# Substitutions in a nanobody against a C-type lectin

The target is C-type lectin domain family 4 member K isoform X2, from Metatheria.

Target sequence: MAPQTERDLQGKNDQLERAKVSNTALQLQNQILIQRISERDIVHGENLYYFSCGKRSWEAAEQFCVSRGSHLTSVTSVEEQNFLYKKANGTYYWIGLSNQNDSGWQWTDGTPYNEAKSKEFWAIGKPSSDNDNNCVHFWANTQKSWNNFLCIFSSQFICKWSCESSGMCRNI

Starting nanobody, numbered sequentially along the chain: QVQLVESGGGLVQAGGSLRLSCAASGFDFGDLSMAWYRQAPGKEREWVAAIADYGNTTKYADSVKGRFTISRDNAKNTVYLQMNSLKPEDTAVYYCYVYNYGEYWGQGTQVTVSA

Folding the sequences together gives this model.
């Protein structure tokens, strides 16, 4: 009786200790993400955005965003497009849209690509069909600001986090 | 002010070689990607080769792969295009391109490949 009850309590204590360790790791991860975001981040709507000062190739920029718990930004509405292109202000910024491996245009964050809505965002005459221009950046300070270009080029870039999934916007 | 100056163009027989240079002033190439483009008479400008900033990653258009080599010398602030096994269809004006908070193009250098 007593040895079995003691074993049950030990099992519960072990579960509690694992939960405490996991919670501490999550809290540390959140603190690191908050520090990295708070240096250059912008809250808009239900999202946080990081507009980089540095330049990277498209793939290196996505890796940077992923390492900070995000992706290169998607654009899912006219309101989001208008906020982003105005903030970009004519400087080139990579966004999370690519067409690598002939699979069609895809957002790296898993958002479905909507061709009909996106017509309003492509620059006139874009996307071009040639020359391995498989990655997309803001190109002009206007609503029709998307240009497809060579993915190996270095550009500034925009990372996006959801405020809901991250908890990062609650103190703002 | 950023300036790009191409040189090394000229007339060459098919099968020959040329080396193009693009010298920059007003900034340092070392942390920028660079590309070569070309435009034949009556055609749209087309991409030829690109070299990434760090790491020396290169990429080539299919029409020149295996014949052309892009390289950089950061100490001289210069990008090169070595063009081997030249063909008459390589005849074009060749342009150097960089993005550095704006697009910058060179004035171009003529390459003419005779049959």
């Amino acid at each position: 009786m007593a040895p079995q009850t003691e074993r049950d309590l030990q099992g519960k204590n072990d579960q509690l200790e694992r939960a405490k360790v996991s919670n501490t790791a999550l809290q540390l991860q959140n603190q690191i993400l908050i520090q990295r975001i708070s240096e250059r981040d912008i809250v808009h709507g239900e999202n946080l955005y990081y507009f980089s000062c540095g330049k990277r190739s498209w793939e290196a920029a996505e890796q940077f965003c992923v390492s900070r718990g995000s992706h290169l930004t998607s654009v899912t509405s006219v309101e989001e497009q208008n906020f982003l292109y105005k903030k970009a202000n004519g400087t080139y910024y990579w966004i999370g849209l690519s067409n690598q491996n002939d699979s069609g245009w895809q957002w790296t964050d898993g958002t479905p690509y909507n061709e009909a809505k996106s017509k309003e965002f492509w620059a006139i005459g874009k996307p071009s069909s040639d020359n391995d221009n498989n990655c997309v950046h803001f190109w002009a300070n206007t609503q029709k600001s998307w240009n497809n270009f060579l993915c190996i080029f270095s550009s500034q870039f925009i990372c996006k986090w959801s405020c809901e999934s991250s908890g990062m916007c609650r103190n703002i | 002010q950023v300036q790009l100056v191409e040189s090394g163009g000229g007339l060459v027989q098919a099968g020959g070689s040329l080396r193009l240079s693009c010298a920059a002033s007003g900034f340092d190439f070392g942390d920028l990607s660079m590309a070569w483009y070309r435009q034949a008479p009556g055609k749209e400008r087309e991409w030829v080769a690109a070299i990434a900033d760090y790491g020396n990653t290169t990429k080539y258009a299919d029409s020149v792969k295996g014949r052309f080599t892009i390289s950089r010398d950061n100490a001289k602030n210069t990008v090169y295009l070595q063009m081997n096994s030249l063909k008459p269809e390589d005849t074009a004006v060749y342009y150097c391109y960089v993005y550095n908070y704006g697009e910058y193009w060179g004035q171009g250098t003529q390459v003419t490949v005779s049959a």

All structures and effects described here come from computation, not from experiment.

1. What do I51→F in the nanobody's CDR2 and Y97→L in its CDR3 do together? They are predicted to impair binding. Y97 lies against target F149 and F153, while I51 only grazes target I152. The candidate has no reliable pose, so its contacts are unknown and neither substitution can be singled out. The starting design remains the running best.

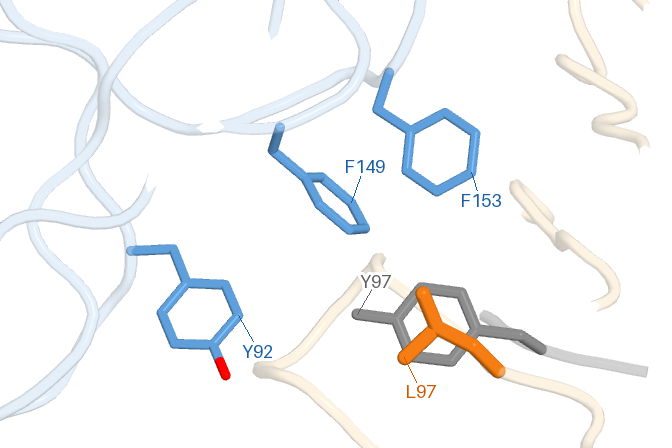
Y97→L near target Y92, F149 and F153, with the old side chain gray, the new one orange and target residues blue. The close-ups each come from a single predicted structure, whose polar contacts are dashed; the text counts only contacts that most of the models share.

2. What about Y97→D alone? Computed binding goes down sharply, and the nanobody cannot be placed with confidence. A short, charged side chain is probably a poor replacement for a ring against the nonpolar target residues F149 and F153.

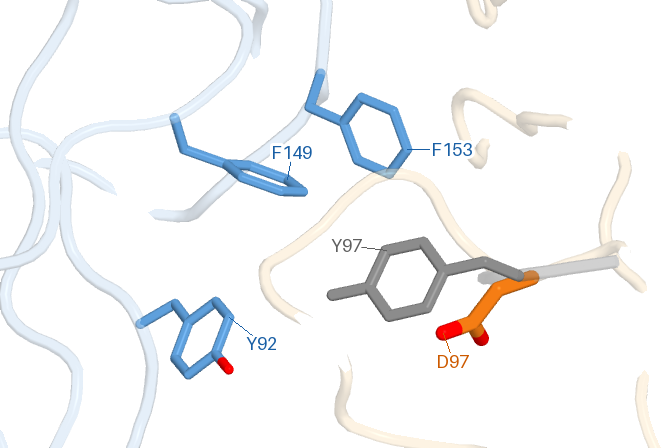
Y97→D, overlaid on the earlier pose, with target Y92, F149 and F153.

3. How does S33→N in CDR1 fare? The modelled interface improves, and this candidate becomes the running best. Serine hydrogen-bonds to the backbone of target I152; asparagine instead bonds to the backbone and side chain of target S154, still touching target F153. Binder A50 moves from target I152 to F153, which binder A35 leaves. Binder A52 meets target I152, and binder D53 gains a salt bridge to target K55. The longer amide may help seat the neighbouring CDR2.

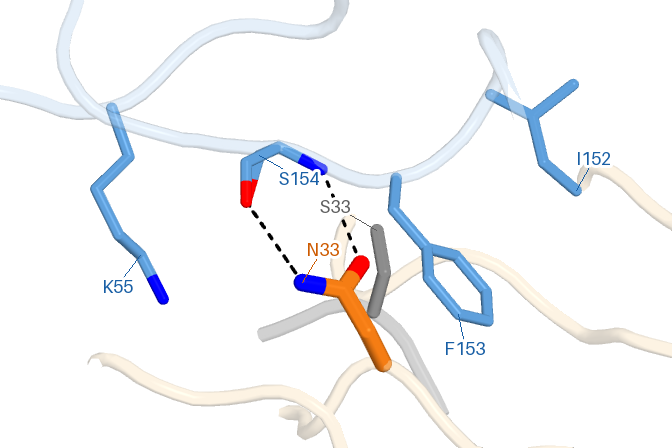
S33→N with target K55, I152, F153 and S154.

4. What follows from A52→V with Y97→G? The modelled interface deteriorates severely, leaving no trustworthy pose. Glycine removes the ring that meets target F149 and F153, and valine may crowd target I152 where alanine fits. Either could contribute.

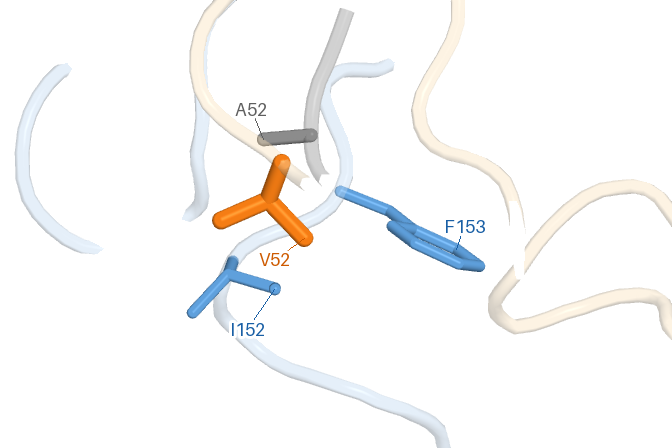
A52→V, overlaid on the earlier pose, with target I152 and F153.

5. What happens with T57→V in CDR2 and Y99→F in CDR3? Computed binding goes up, and both are carried forward. Position 57 still rests on target I152, and the ring at 99 still sits among target Y92, H137, F149, F153 and S155. These unchanged contacts do not explain the gain, though each substitution removes a hydroxyl that may be costly to bury.

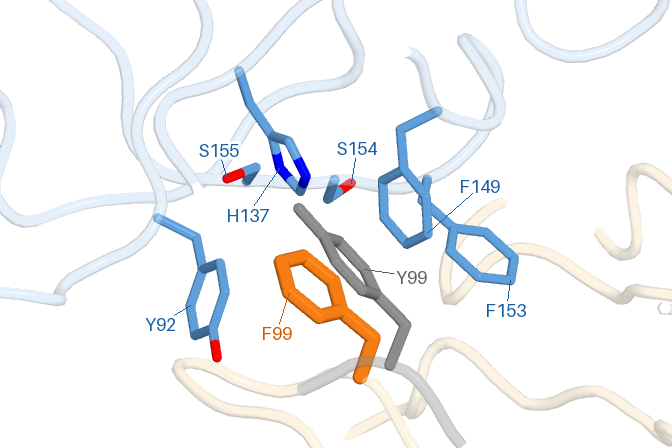
Y99→F with target Y92, H137, F149, F153, S154 and S155.

6. How do N33→M and A35→L, both in CDR1, affect the design? The pair is predicted to impair binding greatly, and the pose becomes uncertain. Methionine lacks the amide that bonds to the backbone of target S154. Leucine adds bulk where A35 just brushes target F153, possibly without room for it.

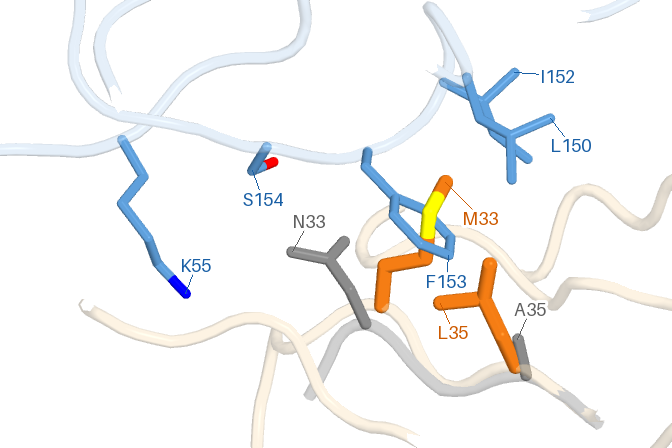
N33→M and A35→L, overlaid on the earlier pose, with target K55, L150, I152, F153 and S154.

7. What does D53→H do in CDR2? Computed binding goes down steeply. Histidine keeps a hydrogen bond to target S154 and also packs against it, but the salt bridge to target K55 disappears. The negative charge therefore seems to matter more than the added packing.

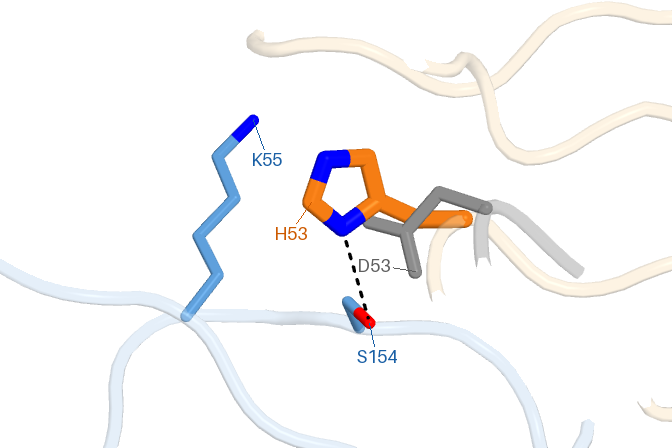
D53→H with target K55 and S154.

8. What if A52→I is combined with Y101→F in CDR3? The modelled interface deteriorates markedly, and no dependable pose emerges. Isoleucine may be too large beside target I152. Y101 lies against target K55 and Q156 and hydrogen-bonds to the backbone of target C53, a bond that a phenylalanine side chain cannot make. The two effects cannot be separated.

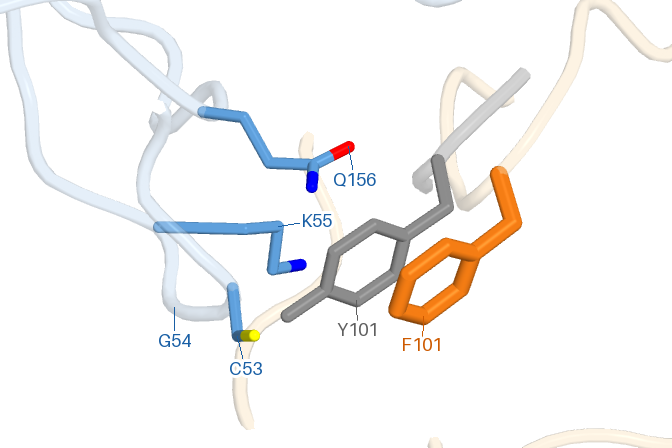
Y101→F, overlaid on the earlier pose, with target C53, G54, K55 and Q156.

9. How does N33→M behave on its own? It is predicted to impair binding severely, again with no settled pose. It thus does harm without A35→L, plausibly by giving up the hydrogen bond to the backbone of target S154. The effect of A35→L alone stays unknown.

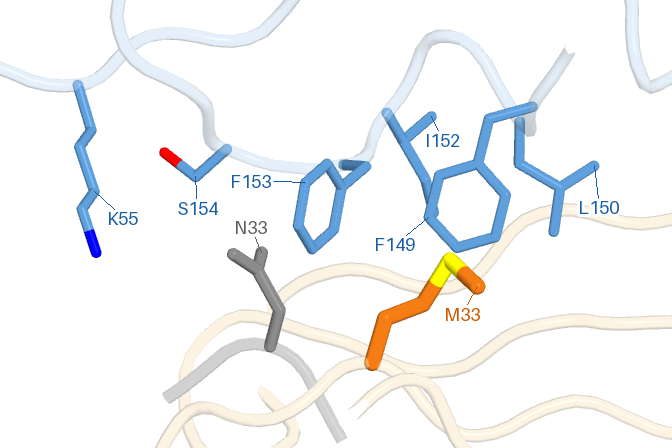
N33→M with target K55, F149, L150, I152, F153 and S154.

10. What comes of M34→R in CDR1? This substitution is predicted to improve binding and joins the running best. Methionine and arginine both make only glancing contact with target F153, so the contacts offer no explanation.

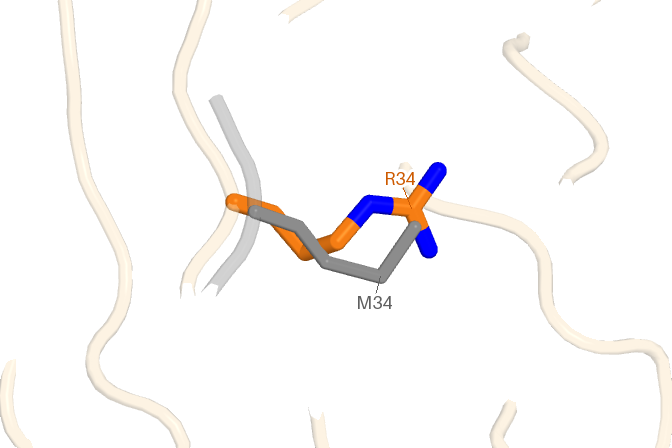
M34→R, with no target residue near enough to be drawn.

11. What is the effect of Y97→R with Y101→W? Computed binding goes far down, and the candidate's placement is unreliable. Arginine brings a charge to the position facing target F149 and F153. Tryptophan enlarges the ring beside target K55 and Q156 and may forfeit the bond to the backbone of target C53.

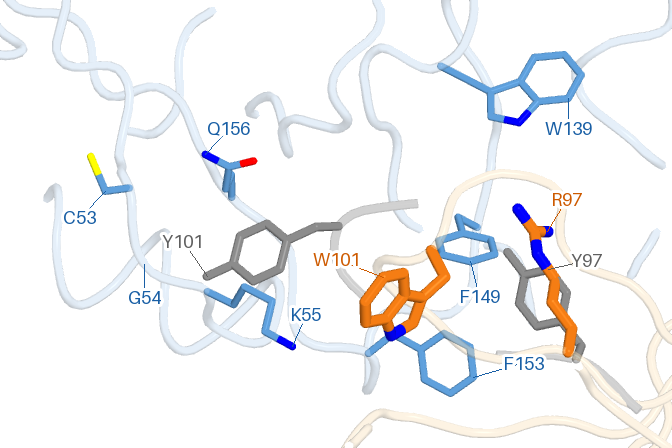
Y97→R and Y101→W, overlaid on the earlier pose, with target C53, G54, K55, W139, F149, F153 and Q156.

12. And N33→V together with Y97→Q? The modelled interface deteriorates greatly, with no clear pose. Valine has no polar group for the backbone of target S154, and glutamine has no ring for target F149 and F153. Both are plausible causes.

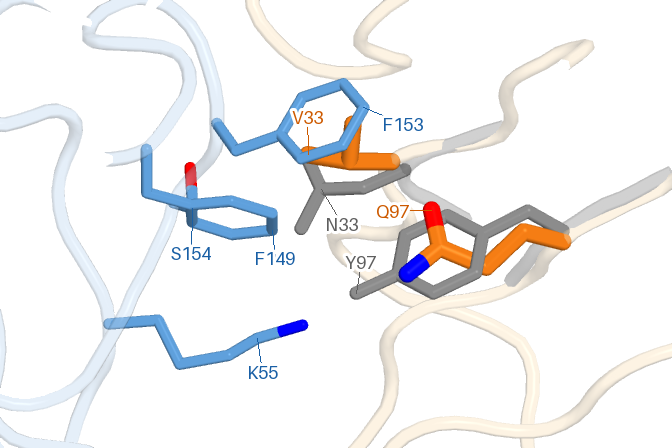
N33→V and Y97→Q, overlaid on the earlier pose, with target K55, F149, F153 and S154.

13. How does the design respond to F99→A? Computed binding goes down a long way. Alanine reaches only target F149, losing target Y92, H137, F153 and S155. Binder N100 and Y101 also let go of target K55, and Y101 loses its bond to target C53. New contacts from binder Y54, G102 and E103 to target S154, Y92 and W139, respectively, apparently cannot make up for the ring.

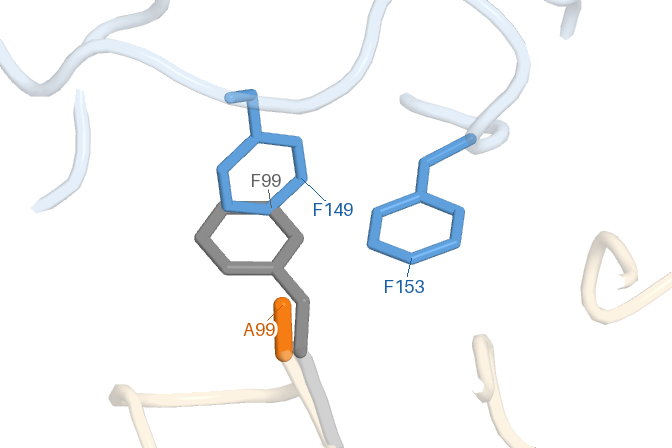
F99→A, with the old binder overlaid on the new pose, beside target F149 and F153.

14. What does Y97→V do by itself? It is predicted to impair binding heavily. Valine makes no lasting contact where tyrosine meets target F149 and F153. Binder F99 also loses target H137 and S155, and binder Y101 loses its bond to target C53. Being nonpolar seems insufficient here: the ring's reach may help hold the rest of CDR3 in place.

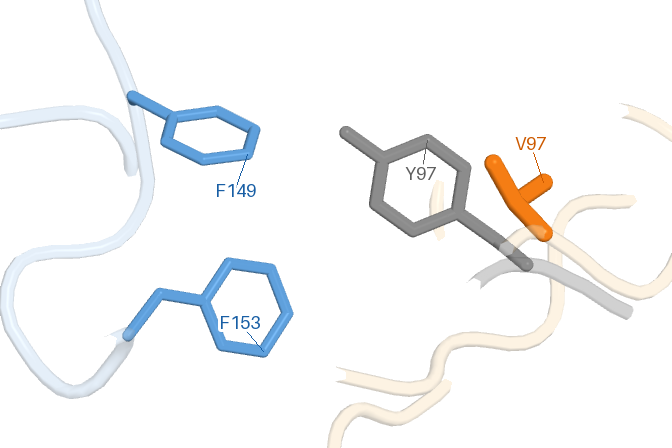
Y97→V with target F149 and F153.

15. What results from V57→I and K59→R in CDR2? The modelled interface improves, and both enter the running best. Isoleucine stays on target I152. Arginine keeps lysine's packing against target D132 and I152 but not its salt bridge to D132. Binder W47 gains contact with target N131, the backbone of binder Y60 hydrogen-bonds to that same residue, and binder A50 reaches target L150. This broader contact may outweigh the lost bridge, though neither substitution can take sole credit.

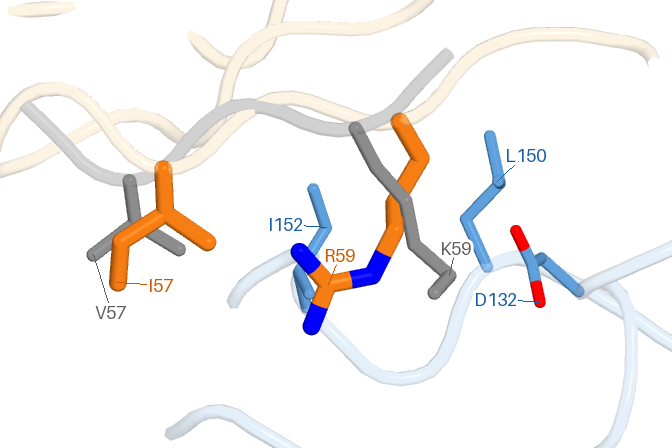
V57→I and K59→R with target D132, L150 and I152.

16. How does Y54→F in CDR2 compare? Computed binding is essentially unchanged, so the running best keeps Y54. Neither ring holds a persistent contact with the target, which may be why the hydroxyl matters little. Binder N33 picks up a hydrogen bond to the side chain of target S154, without evident benefit.

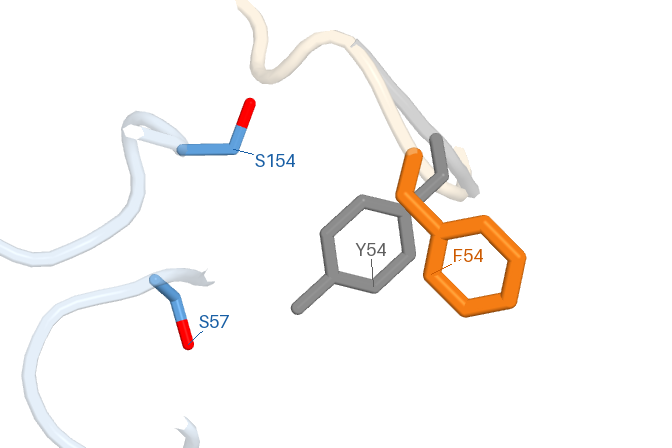
Y54→F with target S57 and S154.

The best design overall is candidate 15, which differs from the start by S33→N, M34→R, T57→I, K59→R and Y99→F. Together these are predicted to improve binding greatly, and the interface is modelled with confidence.

Its sequence: QVQLVESGGGLVQAGGSLRLSCAASGFDFGDLNRAWYRQAPGKEREWVAAIADYGNITRYADSVKGRFTISRDNAKNTVYLQMNSLKPEDTAVYYCYVFNYGEYWGQGTQVTVSA

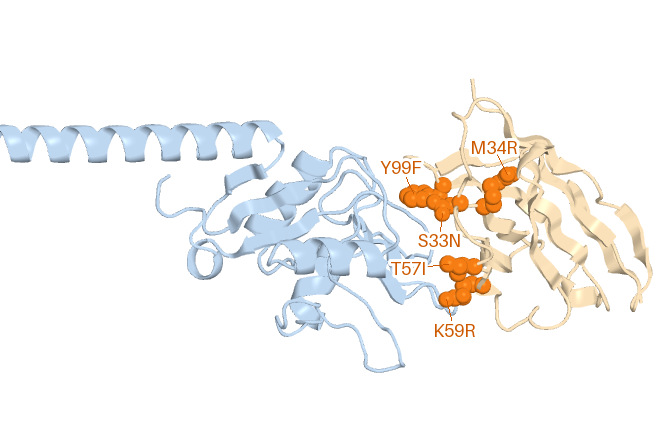
The final complex, with the target pale blue, the binder pale orange and side chains that differ from the start as orange spheres.

Against this target, the predictions favor aromatic rings at binder positions 97 and 99, tyrosine and phenylalanine respectively, covering target F149 and F153. Nearby, they favor asparagine at binder 33 to bond to the backbone of target S154, and aspartate at binder 53 to pair with target K55. Around target I152, the preferred design has a small A52, a nonpolar I57 and a long R59. Binder R34 is also favored, for unclear reasons.

The nanobody's framework residues W47, Y60 and D62 meet target N131, though none is varied here. Binder Y101 bonds to the backbone of target C53 and, like A52, seems worth keeping, although both are changed only in paired substitutions. The predictions argue against shrinking the ring at binder 97 or 99, placing a charge at 97, removing the charge at 53, or making 33 nonpolar.